Interviewer: The target is serine O-acetyltransferase from Alphaproteobacteria: MQTLVRLQNVAHKLERNKITKLGARVIELIIRLVYGCYLPAGAKIDPTVHFHHNGLAVVVNKLSVIGPNCQIGPQVVLGGRSPIVGAPKLEADVVIHSGAKLIGPITLAQGCIVGANAVVISDVPAFSTAVGVPAKIIQKLT

The starting nanobody, numbered sequentially along its chain, is: QVQLVESGGGLVQVGGSLRLSCVVSGSIFHISKNGWYRQAPGKRREMVADIFGTGPTYYAGSVKGRFTISRDNAKKTSYLQMNNVKPEDTGVYYCRLQGFEDYWGQGTQVTVSS

Modelled complex:
Amino acid sequence: MQTLVRLQNVAHKLERNKITKLGARVIELIIRLVYGCYLPAGAKIDPTVHFHHNGLAVVVNKLSVIGPNCQIGPQVVLGGRSPIVGAPKLEADVVIHSGAKLIGPITLAQGCIVGANAVVISDVPAFSTAVGVPAKIIQKLT
Amino acid sequence: QVQLVESGGGLVQVGGSLRLSCVVSGSIFHISKNGWYRQAPGKRREMVADIFGTGPTYYAGSVKGRFTISRDNAKKTSYLQMNNVKPEDTGVYYCRLQGFEDYWGQGTQVTVSS
């Protein structure tokens, strides 16, 4: 388990209790200062997730869900789309290349790939590749 | 720091079997998609089989039912079991580790003789 992910997972557990919630804020500050990324305690991040380059410049919305074996490049944003409630959900085996922006309550299905600097505003099907601004599907593994 | 070393290639008779192995150095083997690709002379490199970190497998139509991909995360090793081989299976077989970064082995020759 990557140390960054371990820290965030501890913060996630501490968030659920009013008494320990302050500990979650401290861990969030440590993550921000030591790694230069924003991984809030509210986000659900599977222990097997890997942030390449220790998550440099990654920003994750607190409502995000990141499933097993996902790989996240630097400068990736998992963002909401105000006033719509929700954030991206990544299923298993998803790969997000550097600089991609995932916006809104969208689902990235198992095994999909998001190209570098892509802006993804719609669901991405399983085992497919999305690239561009706005992102379009260029490959499916069927 | 990631290196892929294929082994197990060689000469095999039509209808025979062969098992290819790929030993991977590196900590990201278990979360990465692993694949086997092949290239016949004068043709493009093509996907043969893929296995995702969480277990799903995919096969090219030409090998489905005859080839089986598997992985041993403890040994950081990928296997391609080739059964009932055909002349069209002849080529150089490459191991691939795919994820945020893309790694290839140097390849191992498989030759199917009649």
């Amino acid at each position: 388990m990557q140390t960054l992910v371990r820290l965030q997972n501890v913060a996630h557990k501490l968030e659920r209790n009013k008494i320990t919630k302050l500990g979650a804020r401290v861990i969030e500050l440590i993550i921000r200062l030591v790694y230069g990324c924003y991984l809030p305690a509210g986000a659900k991040i599977d222990p097997t997730v890997h942030f390449h380059h220790n998550g440099l410049a990654v920003v994750v919305n607190k409502l995000s869900v990141i499933g097993p074996n996902c790989q996240i490049g630097p400068q990736v944003v998992l963002g909401g789309r105000s006033p719509i409630v929700g954030a991206p959900k990544l299923e298993a085996d998803v790969v997000i290349h550097s600089g991609a922006k995932l916006i809104g309550p969208i689902t990235l299905a198992q095994g999909c790939i998001v190209g570098a600097n892509a802006v993804v505003i719609s669901d991405v099907p399983a085992f497919s590749t999305a690239v561009g601004v706005p992102a379009k599907i260029i490959q499916k593994l069927t | 720091q990631v290196q892929l070393v294929e082994s197990g290639g060689g000469l095999v008779q039509v209808g025979g079997s062969l098992r290819l192995s790929c030993v991977v150095s590196g900590s990201i083997f278990h979360i990465s998609k692993n694949g086997w690709y092949r290239q016949a002379p004068g043709k493009r490199r093509e996907m043969v089989a893929d296995i995702f970190g969480t277990g799903p497998t995919y096969y090219a139509g030409s090998v489905k039912g005859r080839f089986t991909i598997s992985r041993d995360n403890a040994k950081k090793t990928s296997y391609l079991q080739m059964n009932n081989v055909k002349p069209e299976d002849t080529g150089v077989y490459y191991c691939r580790l795919q994820g945020f970064e893309d790694y290839w082995g140097q390849g191992t020759q498989v030759t199917v003789s009649s």

Every structure and outcome here comes from comparing computed predictions, and none is measured.

Weaker or stronger: the binder with S32T and G99T?

Designer: Weaker, as predicted. In CDR1, S32 hydrogen-bonds to target Q71, whereas threonine rests against target D93 and V95 instead. Position 99, in CDR3, only grazes the target either way. Binder I31 also loses target Q71, and binder T54 loses target N69. Neither substitution can be blamed alone, and the starting design remains the current lead.

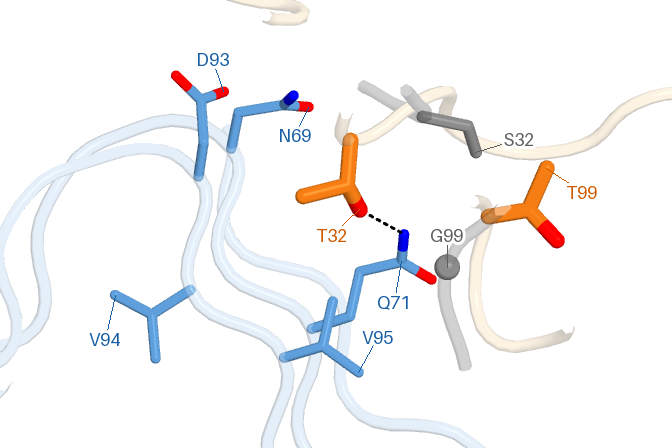
S32T and G99T, with old side chains gray, new ones orange, and target residues, including Q71, D93 and V95, blue. These views use one predicted model apiece and draw its polar contacts as dashes; a bond that most other predictions lack is treated as absent in the text.

Interviewer: How would F100L change the interaction?

Designer: It likely wouldn't change predicted binding. This CDR3 phenylalanine lies against target H52, Q71, G73, P74 and H97. Leucine keeps H52, G73 and H97, plus the backbone hydrogen bond to Q71, so a smaller hydrophobic group seems sufficient. The current lead keeps F100.

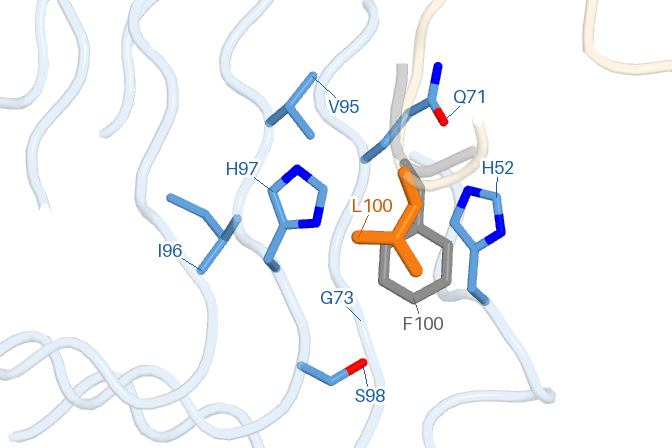
F100L beside target H52, Q71, G73 and H97.

Interviewer: Suppose I'm ordering the mutant with G99H and F100W. Should it bind better or worse?

Designer: Far worse, by prediction. The binder can't be placed reliably, so there are no new contacts to interpret. Enlarging neighboring CDR3 residues may crowd the surface around target Q71 and H97.

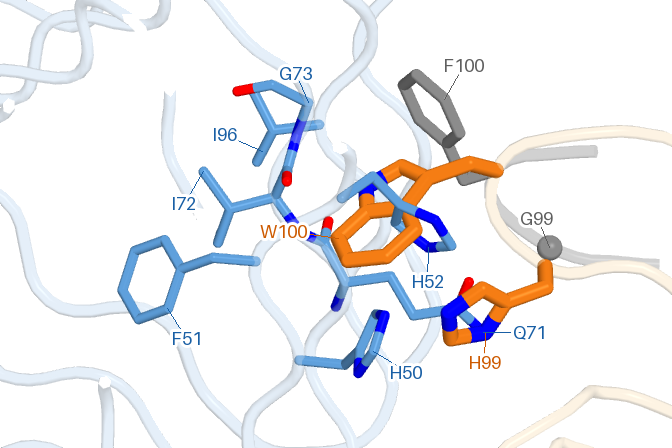
G99H and F100W laid onto the earlier pose, near target H50, H52 and Q71.

Interviewer: True or false: D50E with F52L would cost some binding.

Designer: True, predicted binding drops. In CDR2, position 50 makes no lasting target contact with either side chain. L52 keeps the phenylalanine's partners, target D93 and F127, and adds Q110, while binder G53 gains a backbone hydrogen bond to target N69. These contacts don't explain the loss.

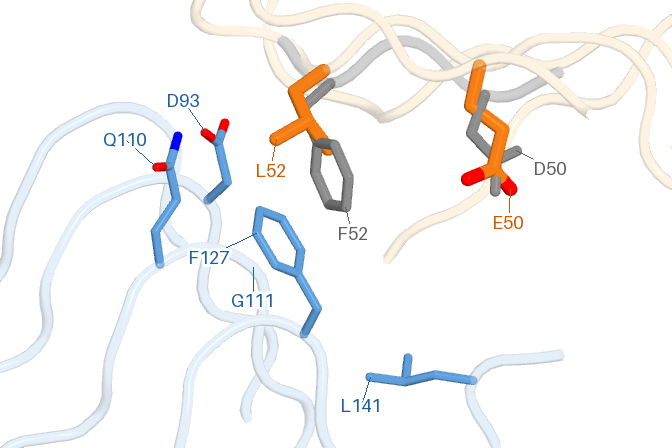
F52L and D50E, with target D93, Q110 and F127.

Interviewer: Does I31Q with F100L retain, exceed or fall short of the current lead's binding?

Designer: It's expected to retain it. In CDR1, glutamine preserves isoleucine's contacts with target H50, N69 and Q71, and adds a hydrogen bond to the target's T48 backbone. L100 behaves as before. The new bond may only repay the cost of taking a polar group out of water. Neither substitution is kept.

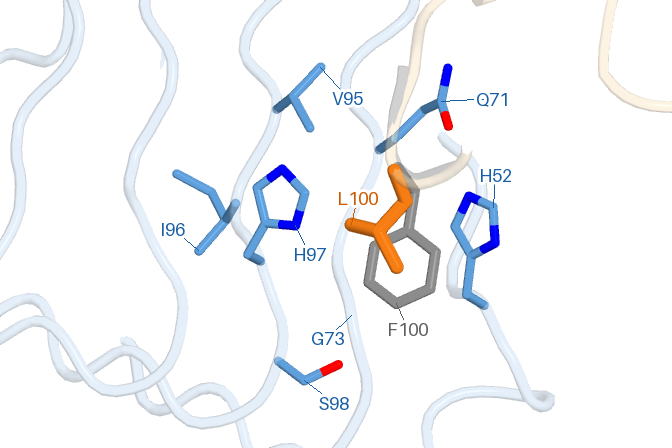
F100L among target H52, G73 and H97.

Interviewer: Is the binder weaker or stronger with F100Q?

Designer: Weaker, in the prediction. Glutamine keeps the backbone bond to target Q71 and adds a hydrogen bond to the target's I96 backbone, but its packing shrinks to target H52. Since leucine is tolerated, hydrophobic coverage appears to matter more here than an extra polar bond.

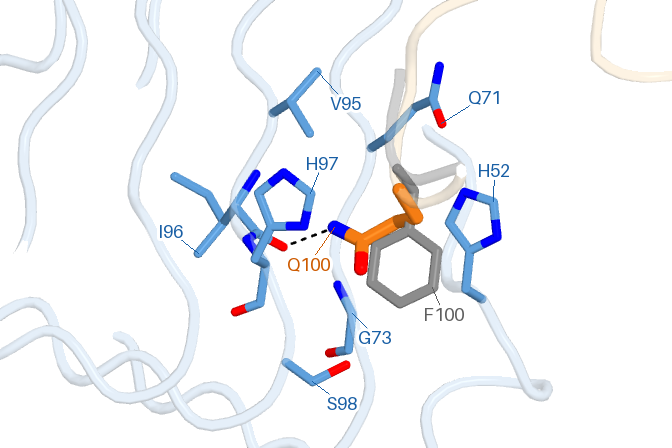
F100Q with target H52, Q71 and I96.

Interviewer: What would G99I do to the interaction?

Designer: It would greatly weaken it, as modelled. Glycine just brushes target Q71, V95 and H97, and with isoleucine no dependable complex emerges. There may be no room for a side chain, or the loop may need a backbone shape that glycine adopts most easily.

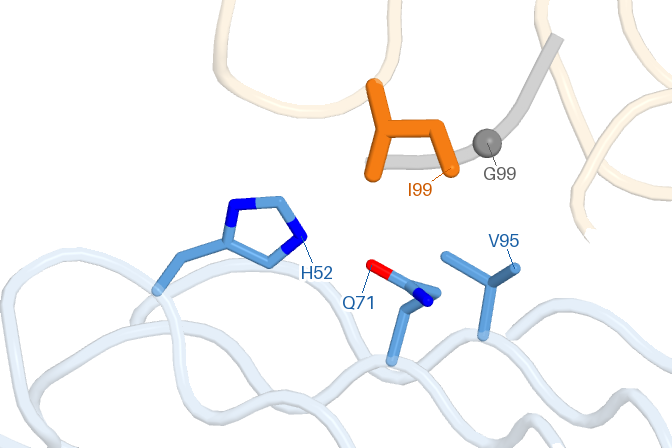
G99I near target H52, Q71 and V95.

Interviewer: If I order G53A with P56T, should I expect better or worse binding?

Designer: Better; predicted binding improves. Both CDR2 positions start out only skimming the target. Alanine's methyl now meets target N69, while threonine hydrogen-bonds to target Q110, which proline's side chain cannot do, and leans on target F127. Together these apparently outweigh binder T54 losing its packing on target N69 and its backbone bond to target D93. This mutant becomes the current lead.

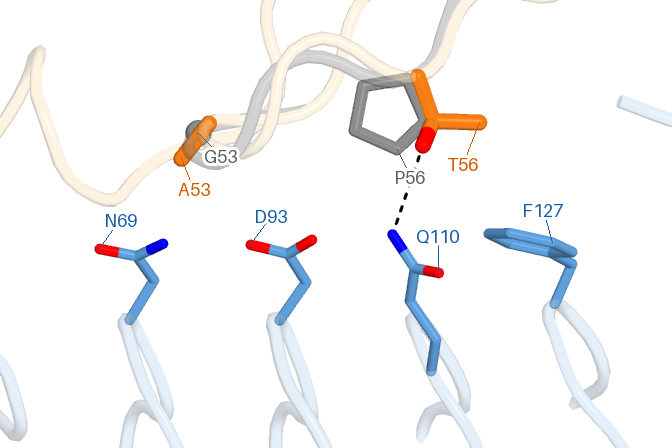
G53A and P56T with target N69, D93, Q110 and F127.

Interviewer: True or false: F52R would sacrifice some binding.

Designer: True, and the computed loss is large. Binder F52 sits against target D93, G111 and F127. Arginine could in principle pair with that aspartate, but the mutant has no trustworthy placement. The patch may prefer a flat ring to a long, charged chain.

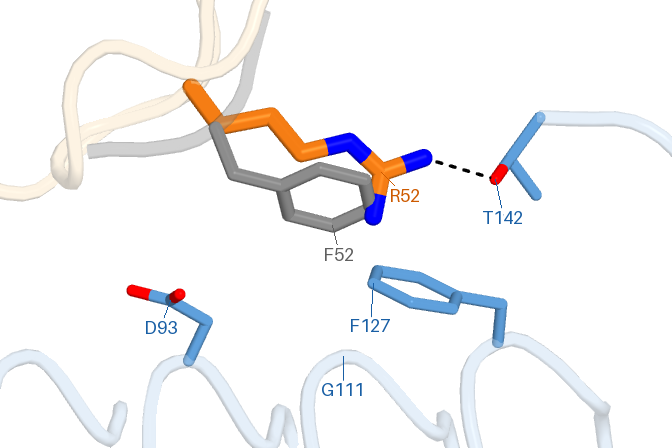
F52R beside target D93, G111 and F127.

Interviewer: Does G99W match, exceed or fall short of the current lead?

Designer: It falls far short in predicted binding. Glycine's light touch on target Q71, V95 and H97 gives way to an uncertain arrangement. As with isoleucine, bulk seems hard to accommodate here.

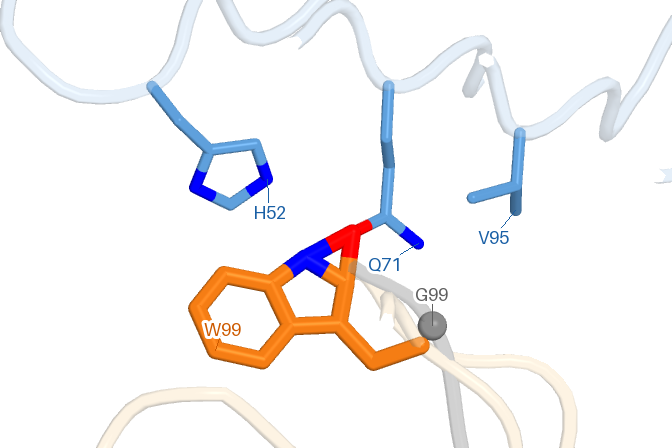
G99W near target H52, Q71 and V95.

Interviewer: Weaker or stronger with I28R?

Designer: Neither, as computed. This CDR1 isoleucine hardly reaches target H52 and Q71. Arginine lies against target H50 and hydrogen-bonds to it, but binder S32 loses its bond to target Q71. Gain and loss may cancel, and I28 stays.

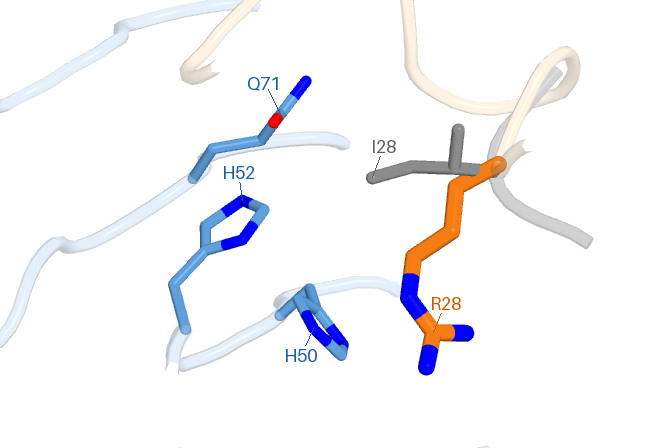
I28R with target H50, H52 and Q71.

Interviewer: How would S32H, F52Y and Y58F together change the interaction?

Designer: They're predicted to strengthen it. H32 gives up serine's hydrogen bond and only grazes target Q71. Y52 keeps a ring against target D93, G111 and F127. In CDR2, F58 retains target F127 and adds L141, a hydrophobic pairing that may suit a ring without a hydroxyl. Binder I28 also settles against target H50. The credit can't be divided, and all three substitutions enter the current lead.

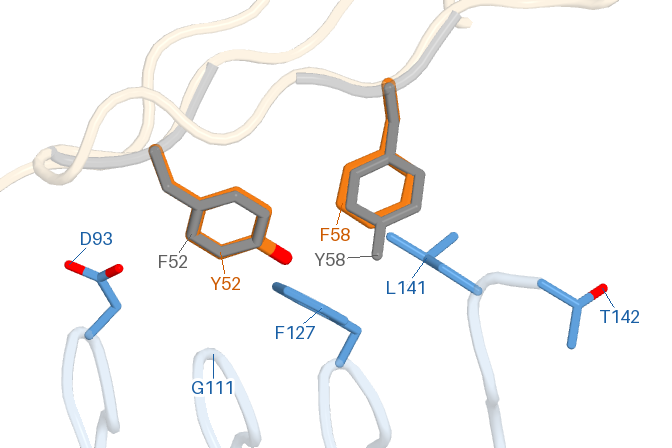
F52Y and Y58F with target D93, G111, F127 and L141.

Interviewer: I'm considering ordering I28T with F58E. Better or worse?

Designer: Much worse; expected binding drops sharply. T28 loses isoleucine's hold on target H50 and finds no steady replacement. Where F58 presses against target F127 and L141, glutamate merely skims them and T142. A charge is probably a poor match for that greasy surface, though either substitution could drive the loss.

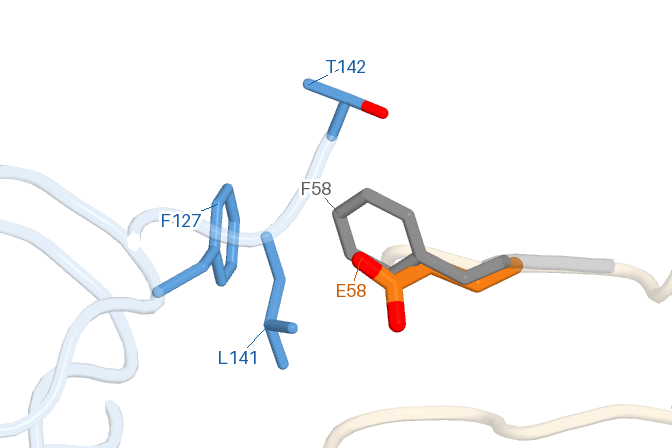
F58E beside target F127, L141 and T142.

Interviewer: True or false: I31H would cost some binding.

Designer: True, a great deal in the prediction. Histidine still meets target H50 and Q71, and gains a backbone hydrogen bond to Q71, but loses target N69. Binder I28 also comes off target H50. The rigid, polar ring may fit less well than isoleucine or flexible glutamine, though the contacts only partly explain so large a drop.

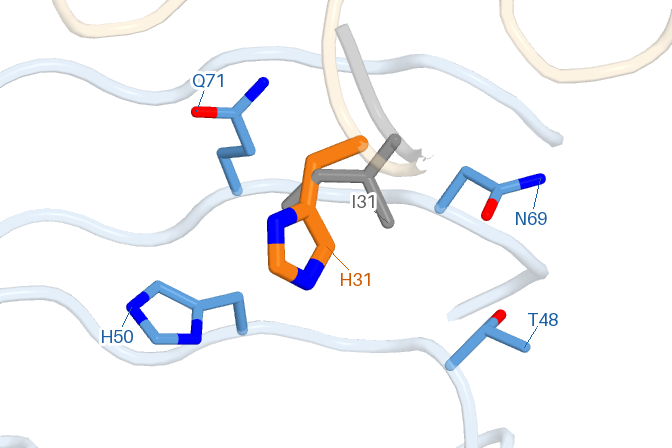
I31H with target H50, N69 and Q71.

Interviewer: Does T54S retain, exceed or fall short of the current lead's binding?

Designer: It exceeds it, as modelled. In CDR2, serine keeps threonine's hydrogen bonds to target D93 and Q110, and trades packing on D93 for a restored backbone bond to it. Removing the methyl may let the loop sit more comfortably. S54 joins the current lead.

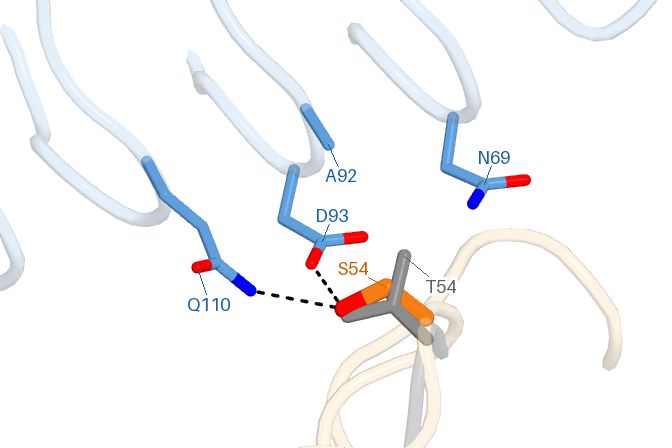
T54S beside target D93 and Q110.

Interviewer: Weaker or stronger with Y52S, S54P and G99T?

Designer: Far weaker, by prediction, with no reliable binding geometry. Serine removes the ring that covers target D93, G111 and F127. Proline has neither a hydroxyl nor a backbone NH to offer target D93 and Q110, and threonine adds bulk at binder position 99. Any of these could contribute.

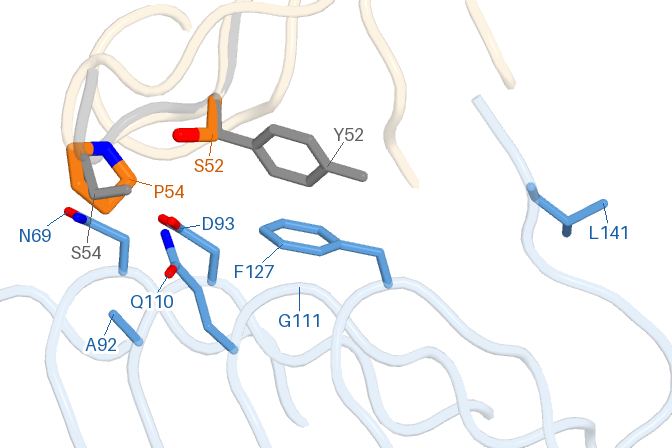
S54P and Y52S laid onto the earlier pose, near target D93, Q110 and F127.

Interviewer: Which design comes out best overall?

Designer: The one carrying S32H, F52Y, G53A, T54S, P56T and Y58F, predicted to bind far better than the start: QVQLVESGGGLVQVGGSLRLSCVVSGSIFHIHKNGWYRQAPGKRREMVADIYASGTTFYAGSVKGRFTISRDNAKKTSYLQMNNVKPEDTGVYYCRLQGFEDYWGQGTQVTVSS

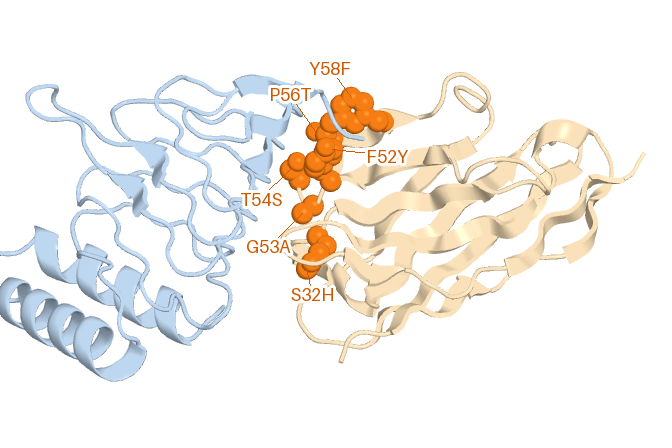
The whole final complex, with the target pale blue, the binder pale orange and side chains that differ from the start as orange spheres.

Interviewer: What does this target want from a binder?

Designer: The predictions favor hydrophobic and aromatic side chains against its loops, supported by small hydrogen-bonding residues. In the confidently modelled final interface, binder I31 covers target H50, N69 and Q71, while binder F100 covers target H52, G73, P74 and H97. Both also bond to target Q71 through their backbones. Leucine is tolerated at 100, alone or with glutamine at 31.

In CDR2, the predictions favor rings at 52 and 58 against target F127, and serine at 54 bonding to target D93 and Q110. Alanine at 53, against target N69, and threonine at 56, bonding to target Q110, are favored as a pair. The binder's framework M47 adds a contact with target T142.

They also favor keeping glycine at binder position 99, despite how little it touches, and avoiding histidine at 31, arginine at 52 and glutamine at 100. Leucine or serine at 52, proline at 54 and glutamate at 58 are suspect too, though each appears only alongside other substitutions.